Substitutions in an antibody Fv against ribosomal protein L29

The target is 50S ribosomal protein L29 from Candidatus Nomurabacteria: MKENNNIERNTNFDFKLPKSFKSTEDAEEFGKNATQKQIEVLKTRREQLLIEFQEEMKKSRNQKAANIATQAQFCREAFEAYEKKLKSIK

The starting Fv, numbered sequentially along its heavy (H:) and light (L:) chains, is: VH: EVQLVESGGGLVQPGGSLRLSCAASGFKNDYLGFHWVRQAPGKGLEWVASIFLLLEKTSYADSVKGRFTISADTSKNTAYLQMNSLRAEDTAVYYCARLDLSLDPNEPSTLYWGQGTLVTVSS VL: DIQMTQSPSSLSASVGDRVTITCRASQSIGNSLAWYQQKPGKAPKLLIYSASTLQSGVPSRFSGSRSGTDFTLTISSLQPEDFATYYCQQDDYDRVLWTFGQGTKVEIK

Predicted structure:
Amino acid sequence: MKENNNIERNTNFDFKLPKSFKSTEDAEEFGKNATQKQIEVLKTRREQLLIEFQEEMKKSRNQKAANIATQAQFCREAFEAYEKKLKSIK
Amino acid sequence: EVQLVESGGGLVQPGGSLRLSCAASGFKNDYLGFHWVRQAPGKGLEWVASIFLLLEKTSYADSVKGRFTISADTSKNTAYLQMNSLRAEDTAVYYCARLDLSLDPNEPSTLYWGQGTLVTVSS
Amino acid sequence: DIQMTQSPSSLSASVGDRVTITCRASQSIGNSLAWYQQKPGKAPKLLIYSASTLQSGVPSRFSGSRSGTDFTLTISSLQPEDFATYYCQQDDYDRVLWTFGQGTKVEIK
């Protein structure tokens, strides 16, 4: 909802993502069980996290910037786990 | 323990090529990026190139655009600087630098530097 | 491109003096400015980042401040080990580029 930036994927489908990932294992477990739509929304979230990281680094190199960067990296690890699952099905 | 180790410096003739390496170990966040900074004898620090891994972007100083290429092998935590069409004014000590952002409030974030590798471009 | 104009190019001072070095950015960089100390034959050492944040392990006599695009490094009471060259550096993650000032050599009288 909050990152609905003029691109509507499906306004009749509202689904939940975890607020954040706690670890690589947490991100990988999510990716293994994710739907394609969940992964697409997570990719959009990662792009927004990268923008927030750049803005925060302009203010300070702090723990907040580190948290944002780590969450962006966890999103990528979820994508990779999802992609591995797709390959193993075939 | 955090370490950055540069290698690949040496003597090369003008017009020649050289590849520098920067091997990183012990970083808590291995996905931020690498930076090359050089210093000619008796001169100041000059930024050369950066690869921002998290942002998936590279950038170059105007003085090296089209001649130098920065790259990274994330599986080896190593960055490279390919230097082509070398000129006498490229003679410098080349430093590698890398930011380590900390998630731990009791552990500071800092920028680490290697010890540098000398590149001499001379006939 | 962003240019960093650092002044003075060199200065001489006595132990105990207050030393001030300035750096001006050619356009707004927010707080994306760092200060480094470099001694001959050594890699640079980070002193201040984000304009005014002191790096861990750096003595409290070092401080940084910002007014618009003007940045200042201050050494409140110069010590013998502070004899070095100092550089400002912007690290703009919006433009994904770095720029150094030309440096200030601090010599002890």

Every structure and outcome here is a prediction about the interface, and none has been checked by experiment.

The first mutant changes H:leucine 99 to aspartate, H:serine 109 to aspartate and L:tyrosine 93 to phenylalanine. It is inferior by the score, so the starting design remains the incumbent. There, the two CDR-H3 residues meet target Arg61 (target residues carry no prefix), H:Ser109 only lightly, while L:Tyr93 in CDR-L3 rests on Phe53 and Met57. Acids near an arginine might seem attractive, but the mutant cannot be placed reliably on the target, and no single substitution can be blamed.

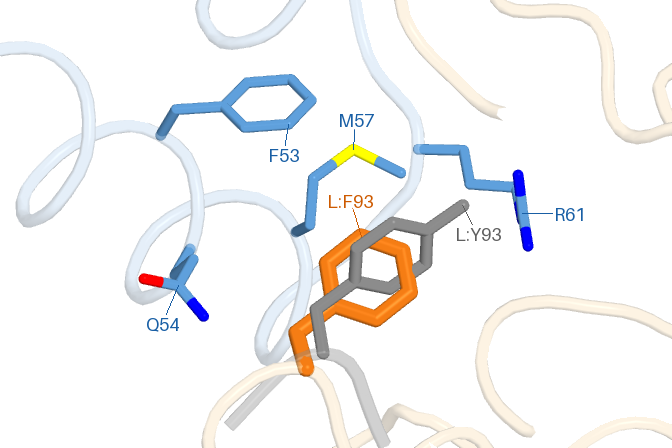
L:tyrosine 93 to phenylalanine near Phe53 and Met57, with the old side chain gray, the new one orange and target residues blue. These views use one predicted model apiece and draw its polar contacts as dashes; some don't hold up in repeat predictions, and the text doesn't count them.

Changing H:tyrosine 31 to alanine is predicted to be deleterious. This CDR-H1 tyrosine lies against Ala69 and Gln73 and hydrogen-bonds to Thr70, whereas alanine only grazes Ala69. Other contacts shift, some leaving Arg61 and others forming with Asn62. A methyl group probably cannot replace the ring and hydroxyl along this helix.

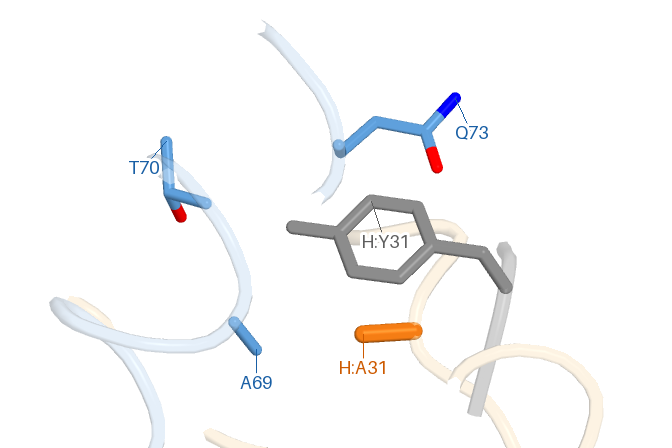
H:tyrosine 31 to alanine, with target Ala69, Thr70 and Gln73.

Combining H:leucine 55 to valine, H:leucine 101 to isoleucine and L:tyrosine 49 to phenylalanine gives a mutant far inferior by the score. In the incumbent, H:Leu55 in CDR-H2 touches Leu50 and Gln54, H:Leu101 in CDR-H3 nestles among Phe53, Met57, Arg61, Ala65 and Ala66, and framework L:Tyr49 leans on Arg61. No dependable complex emerges. All three substitutions are conservative, so side-chain shape may matter alongside hydrophobicity.

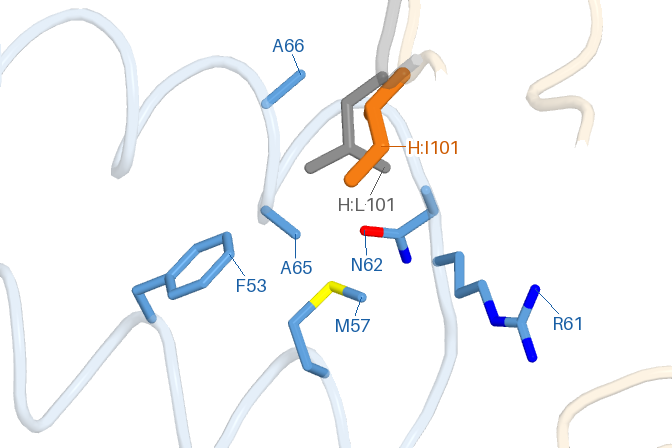
H:leucine 101 to isoleucine among target Phe53, Met57, Arg61 and Ala66.

The substitution of H:proline 105 to glutamate is predicted to be neutral, and the incumbent stays. The CDR-H3 proline sits against Gln63, which glutamate hardly reaches. Neither that contact nor the rigid ring appears essential.

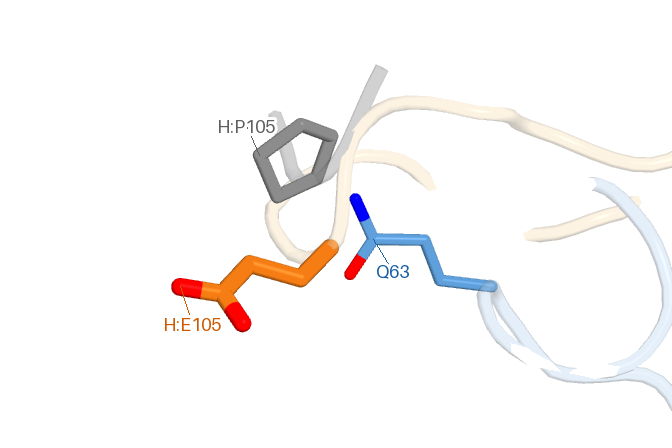
H:proline 105 to glutamate beside target Gln63.

Together, H:leucine 54 to glutamine, H:leucine 103 to tyrosine and L:tyrosine 49 to glycine are predicted to be strongly deleterious. H:Leu54 in CDR-H2 normally covers a hydrophobic patch of Leu50, Phe53, Ala69 and Ala72, and H:Leu103 in CDR-H3 lies along Ala66, Asn67 and Thr70. A polar amide may suit that patch poorly, and glycine leaves no side chain to support Arg61, but the mutant's placement is too uncertain to tell.

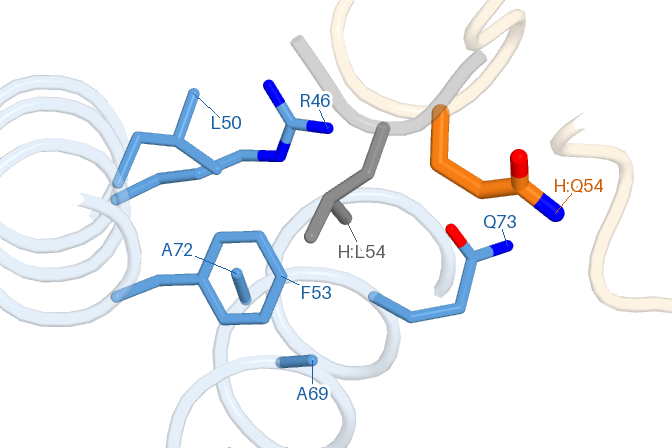
H:leucine 54 to glutamine, overlaid on the incumbent's pose near target Leu50, Phe53 and Ala69.

With L:tyrosine 93 to arginine, the design is inferior by the score. Tyrosine contacts Phe53 and Met57 and makes a backbone hydrogen bond to Gln54. Of these partners, arginine keeps only Met57, and it brings a positive charge close to Arg61. Repulsion is a plausible cause, as is the accompanying loss of hydrogen bonds from L:Asn31 and L:Ser50.

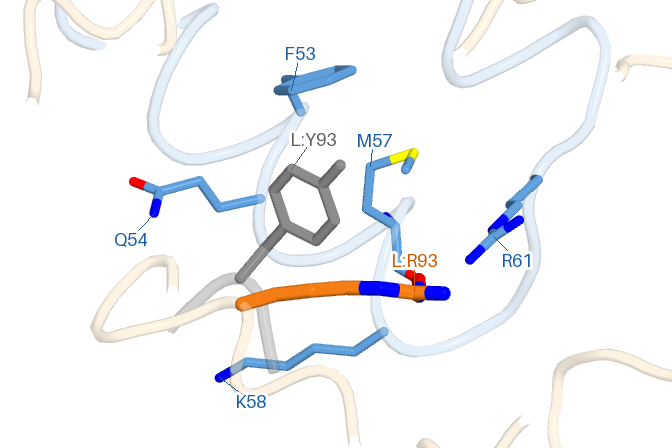
L:tyrosine 93 to arginine, with target Phe53, Met57 and Arg61.

Taking H:leucine 54 to arginine is predicted to be highly deleterious. The leucine's fit against Leu50, Phe53 and the two alanines gives way to a complex with no trustworthy arrangement. This substitution stands alone, so the position itself is implicated: the nonpolar patch probably cannot accommodate a long, charged side chain.

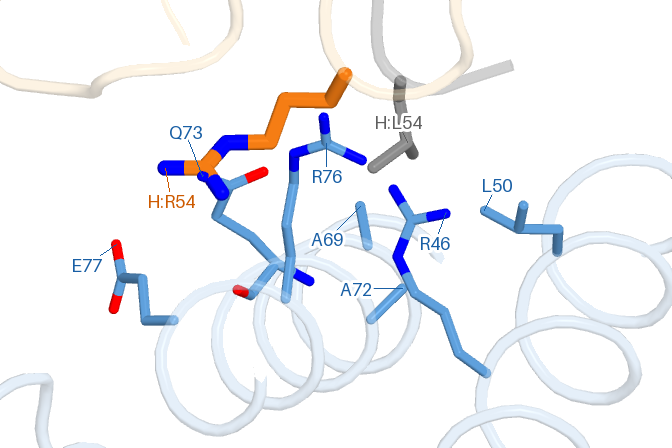
H:leucine 54 to arginine, overlaid on the incumbent's pose near target Arg46, Leu50, Ala72 and Arg76.

A mutant carrying H:leucine 54 to glycine, H:leucine 103 to isoleucine and L:tyrosine 49 to phenylalanine is far inferior by the score. Glycine removes the side chain covering the hydrophobic patch, isoleucine moves a branch point near Ala66, and phenylalanine drops a hydroxyl from the ring beside Arg61. The first looks the most disruptive, though without a reliable structure this remains an inference.

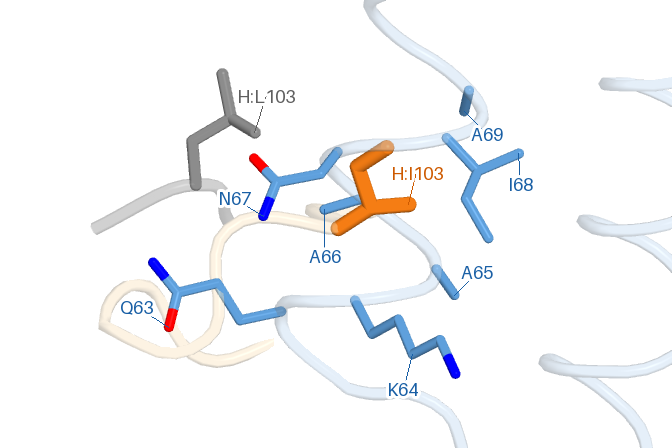
H:leucine 103 to isoleucine, overlaid on the incumbent's pose near target Gln63, Ala66 and Asn67.

The combination of H:leucine 54 to glutamine, H:proline 105 to aspartate and L:tyrosine 93 to glycine is predicted to be severely deleterious. It alters contacts with the hydrophobic patch, Gln63 and Met57 at once, and yields no convincing complex. Since glutamate is tolerated in place of H:Pro105, suspicion falls more on the other two substitutions.

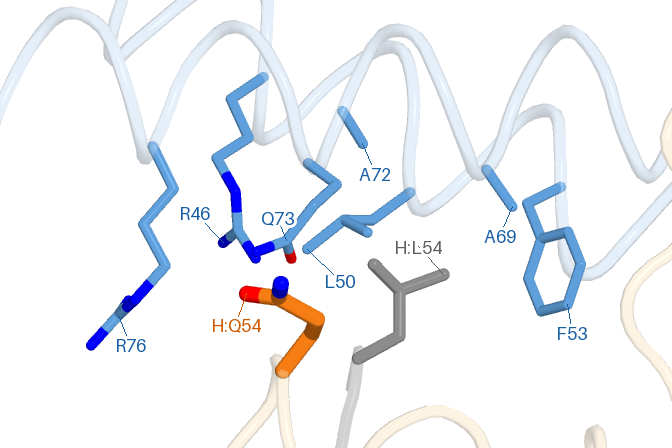
H:leucine 54 to glutamine, overlaid on the incumbent's pose near target Leu50, Phe53 and Ala72.

Changing L:tyrosine 93 to leucine is predicted to be beneficial, and this mutant becomes the incumbent. Leucine keeps the backbone hydrogen bond to Gln54 and the contact with Met57, a natural partner for an aliphatic group. It leaves Phe53, which H:Phe52 now meets. H:Ser109 settles against Arg61 and bonds to its backbone, while L:Asn31 and L:Ser50 lose hydrogen bonds. The gain may come from this wider readjustment.

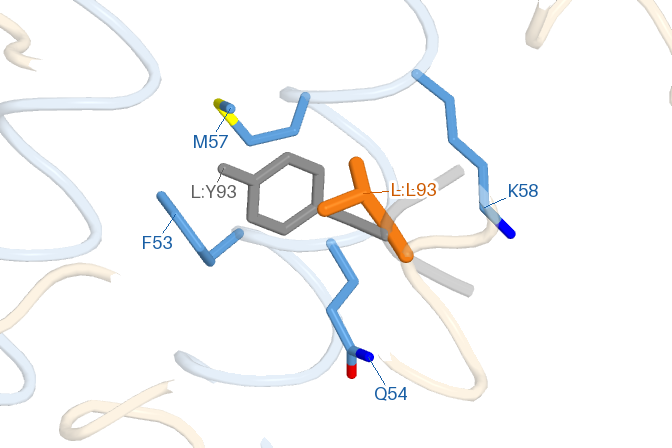
L:tyrosine 93 to leucine, with target Phe53, Gln54 and Met57.

On that background, H:leucine 55 to tryptophan, H:aspartate 104 to tryptophan and H:proline 105 to threonine make a design far inferior by the score. H:Leu55 contacts Leu50 and Gln54, H:Pro105 contacts Gln63, and H:Asp104 has no consistent partner. Two bulky indoles could crowd the interface or reshape the loops, but the modelled complex is too uncertain to show either.

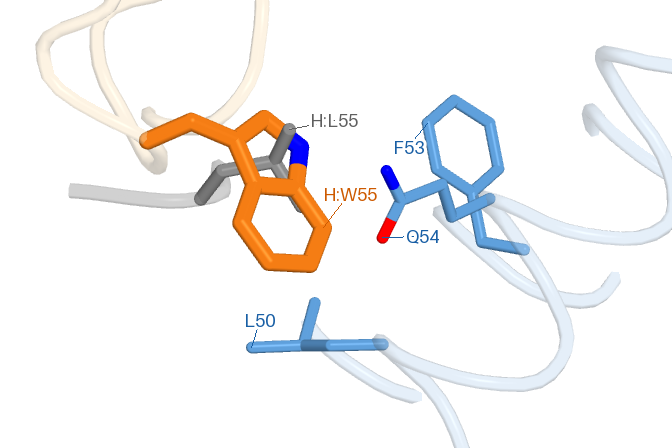
H:leucine 55 to tryptophan beside target Leu50, Phe53 and Gln54.

The next mutant changes H:phenylalanine 52 to serine, L:glycine 30 to asparagine and L:leucine 93 back to tyrosine. It is superior by the score, and all three are carried forward. Serine in CDR-H2 gives up Phe53, and asparagine in CDR-L1 just brushes Lys58. The restored tyrosine holds Gln54 and Met57, adding contact with Lys58 and a hydrogen bond to Arg61. Elsewhere, H:Leu53 and L:Asn31 gain backbone hydrogen bonds to Arg76 and Lys58, respectively, while H:Glu56 loses its salt bridge to Arg46 and H:Ser109 its bond to Arg61. The preferred residue at L:93 may depend on its surroundings, but its contribution is not isolated.

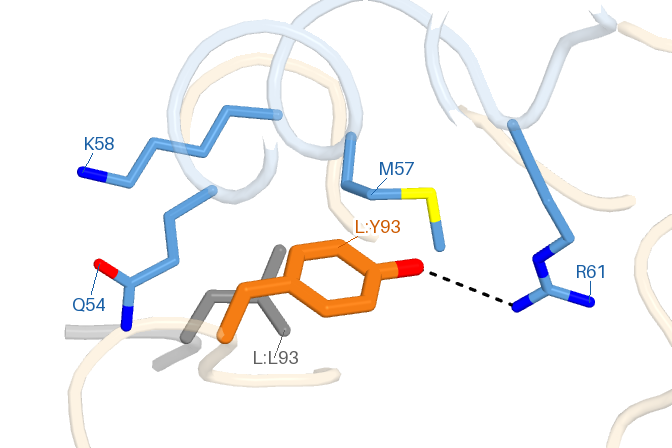
L:leucine 93 to tyrosine, with target Gln54, Met57, Lys58 and Arg61.

Substituting H:leucine 103 to glutamate is predicted to be neutral and leaves the incumbent in place. Glutamate still lies along Ala66, Asn67 and Thr70, presumably using its methylene groups. A hydrogen bond to Thr70 replaces the backbone bond to Gln63, apparently an even trade.

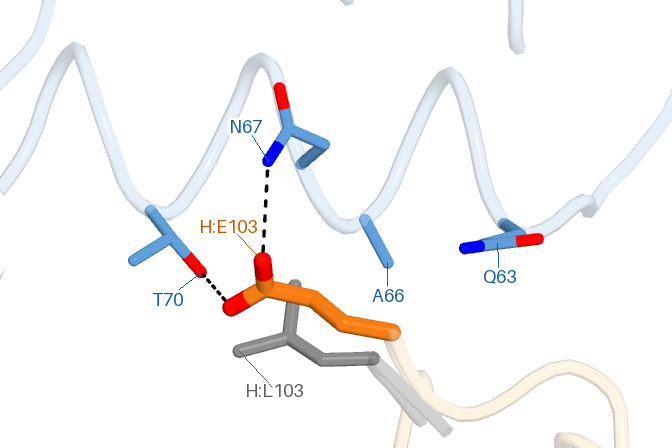
H:leucine 103 to glutamate near target Gln63, Ala66, Asn67 and Thr70.

Jointly, H:tyrosine 31 to phenylalanine, H:leucine 101 to arginine and L:aspartate 91 to asparagine are predicted to be strongly deleterious. They remove the hydroxyl near Thr70, put a positive charge among Phe53, Met57 and Arg61, and neutralize the CDR-L3 acid that forms a salt bridge with Arg61. Any of these could hurt, and no credible structure is available to separate them.

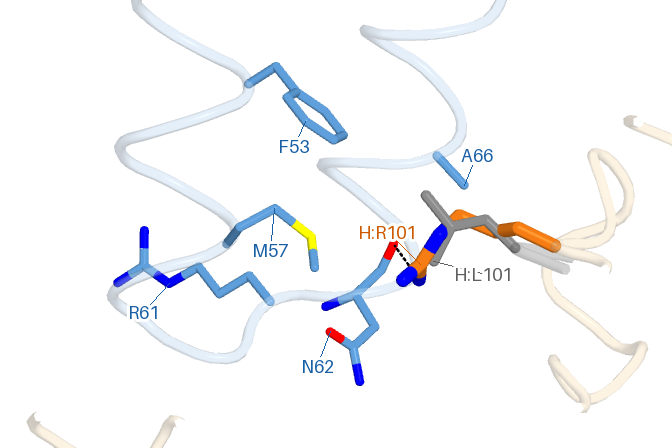
H:leucine 101 to arginine among target Phe53, Met57, Arg61 and Ala66.

With H:leucine 103 to glutamate, H:leucine 111 to aspartate and L:tyrosine 49 to glutamate, the mutant is superior by the score and replaces the incumbent. H:Glu103 retains the leucine's packing and hydrogen-bonds to Asn67 and Thr70. Position H:111 in CDR-H3 has no stable target contact before or after. L:Glu49 rests against Arg61 as tyrosine does, and H:Ser109 regains its bond to that residue's backbone. Added negative charge may complement the arginine, though no new salt bridge appears. Because H:Glu103 alone is neutral, the gain seems to need at least one of its companions.

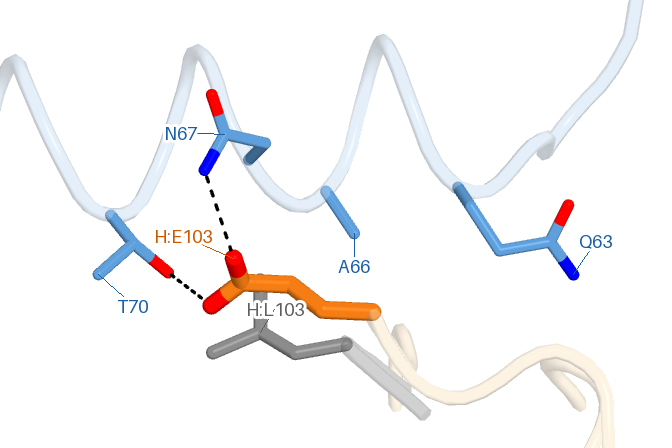
H:leucine 103 to glutamate, with target Ala66, Asn67 and Thr70.

This design is the best overall, far superior to the start by the score, with a confidently predicted interface: VH: EVQLVESGGGLVQPGGSLRLSCAASGFKNDYLGFHWVRQAPGKGLEWVASISLLLEKTSYADSVKGRFTISADTSKNTAYLQMNSLRAEDTAVYYCARLDLSEDPNEPSTDYWGQGTLVTVSS VL: DIQMTQSPSSLSASVGDRVTITCRASQSINNSLAWYQQKPGKAPKLLIESASTLQSGVPSRFSGSRSGTDFTLTISSLQPEDFATYYCQQDDYDRVLWTFGQGTKVEIK

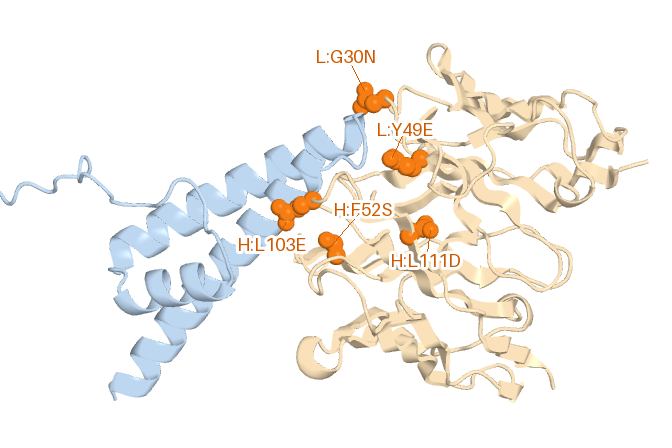
The final complex, with the target pale blue, the binder pale orange and side chains that differ from the start as orange spheres.

Against this target, the predictions favor a hydrophobic center with polar and acidic surroundings. Leucines at H:54, H:55 and H:101 cover the helical surface around Leu50, Phe53, Met57 and Ala69, with the most direct evidence at H:54. Tyrosine at H:31 supplies packing and a hydrogen bond to Thr70. At L:93, leucine or tyrosine suits Met57, depending on context.

Around that center, the favored design pairs H:Glu56 with Arg76, L:Asp91 with Arg61 and L:Asp94 with Lys58. Positions H:103 and H:105 tolerate glutamate, while H:Ser52, L:Asn30, H:Asp111 and L:Glu49 are supported only in combination. The predictions argue against arginine at H:54 or L:93 and against trimming H:Tyr31 to alanine. Less directly, they discourage making the central leucines polar, much smaller, bulkier or differently branched.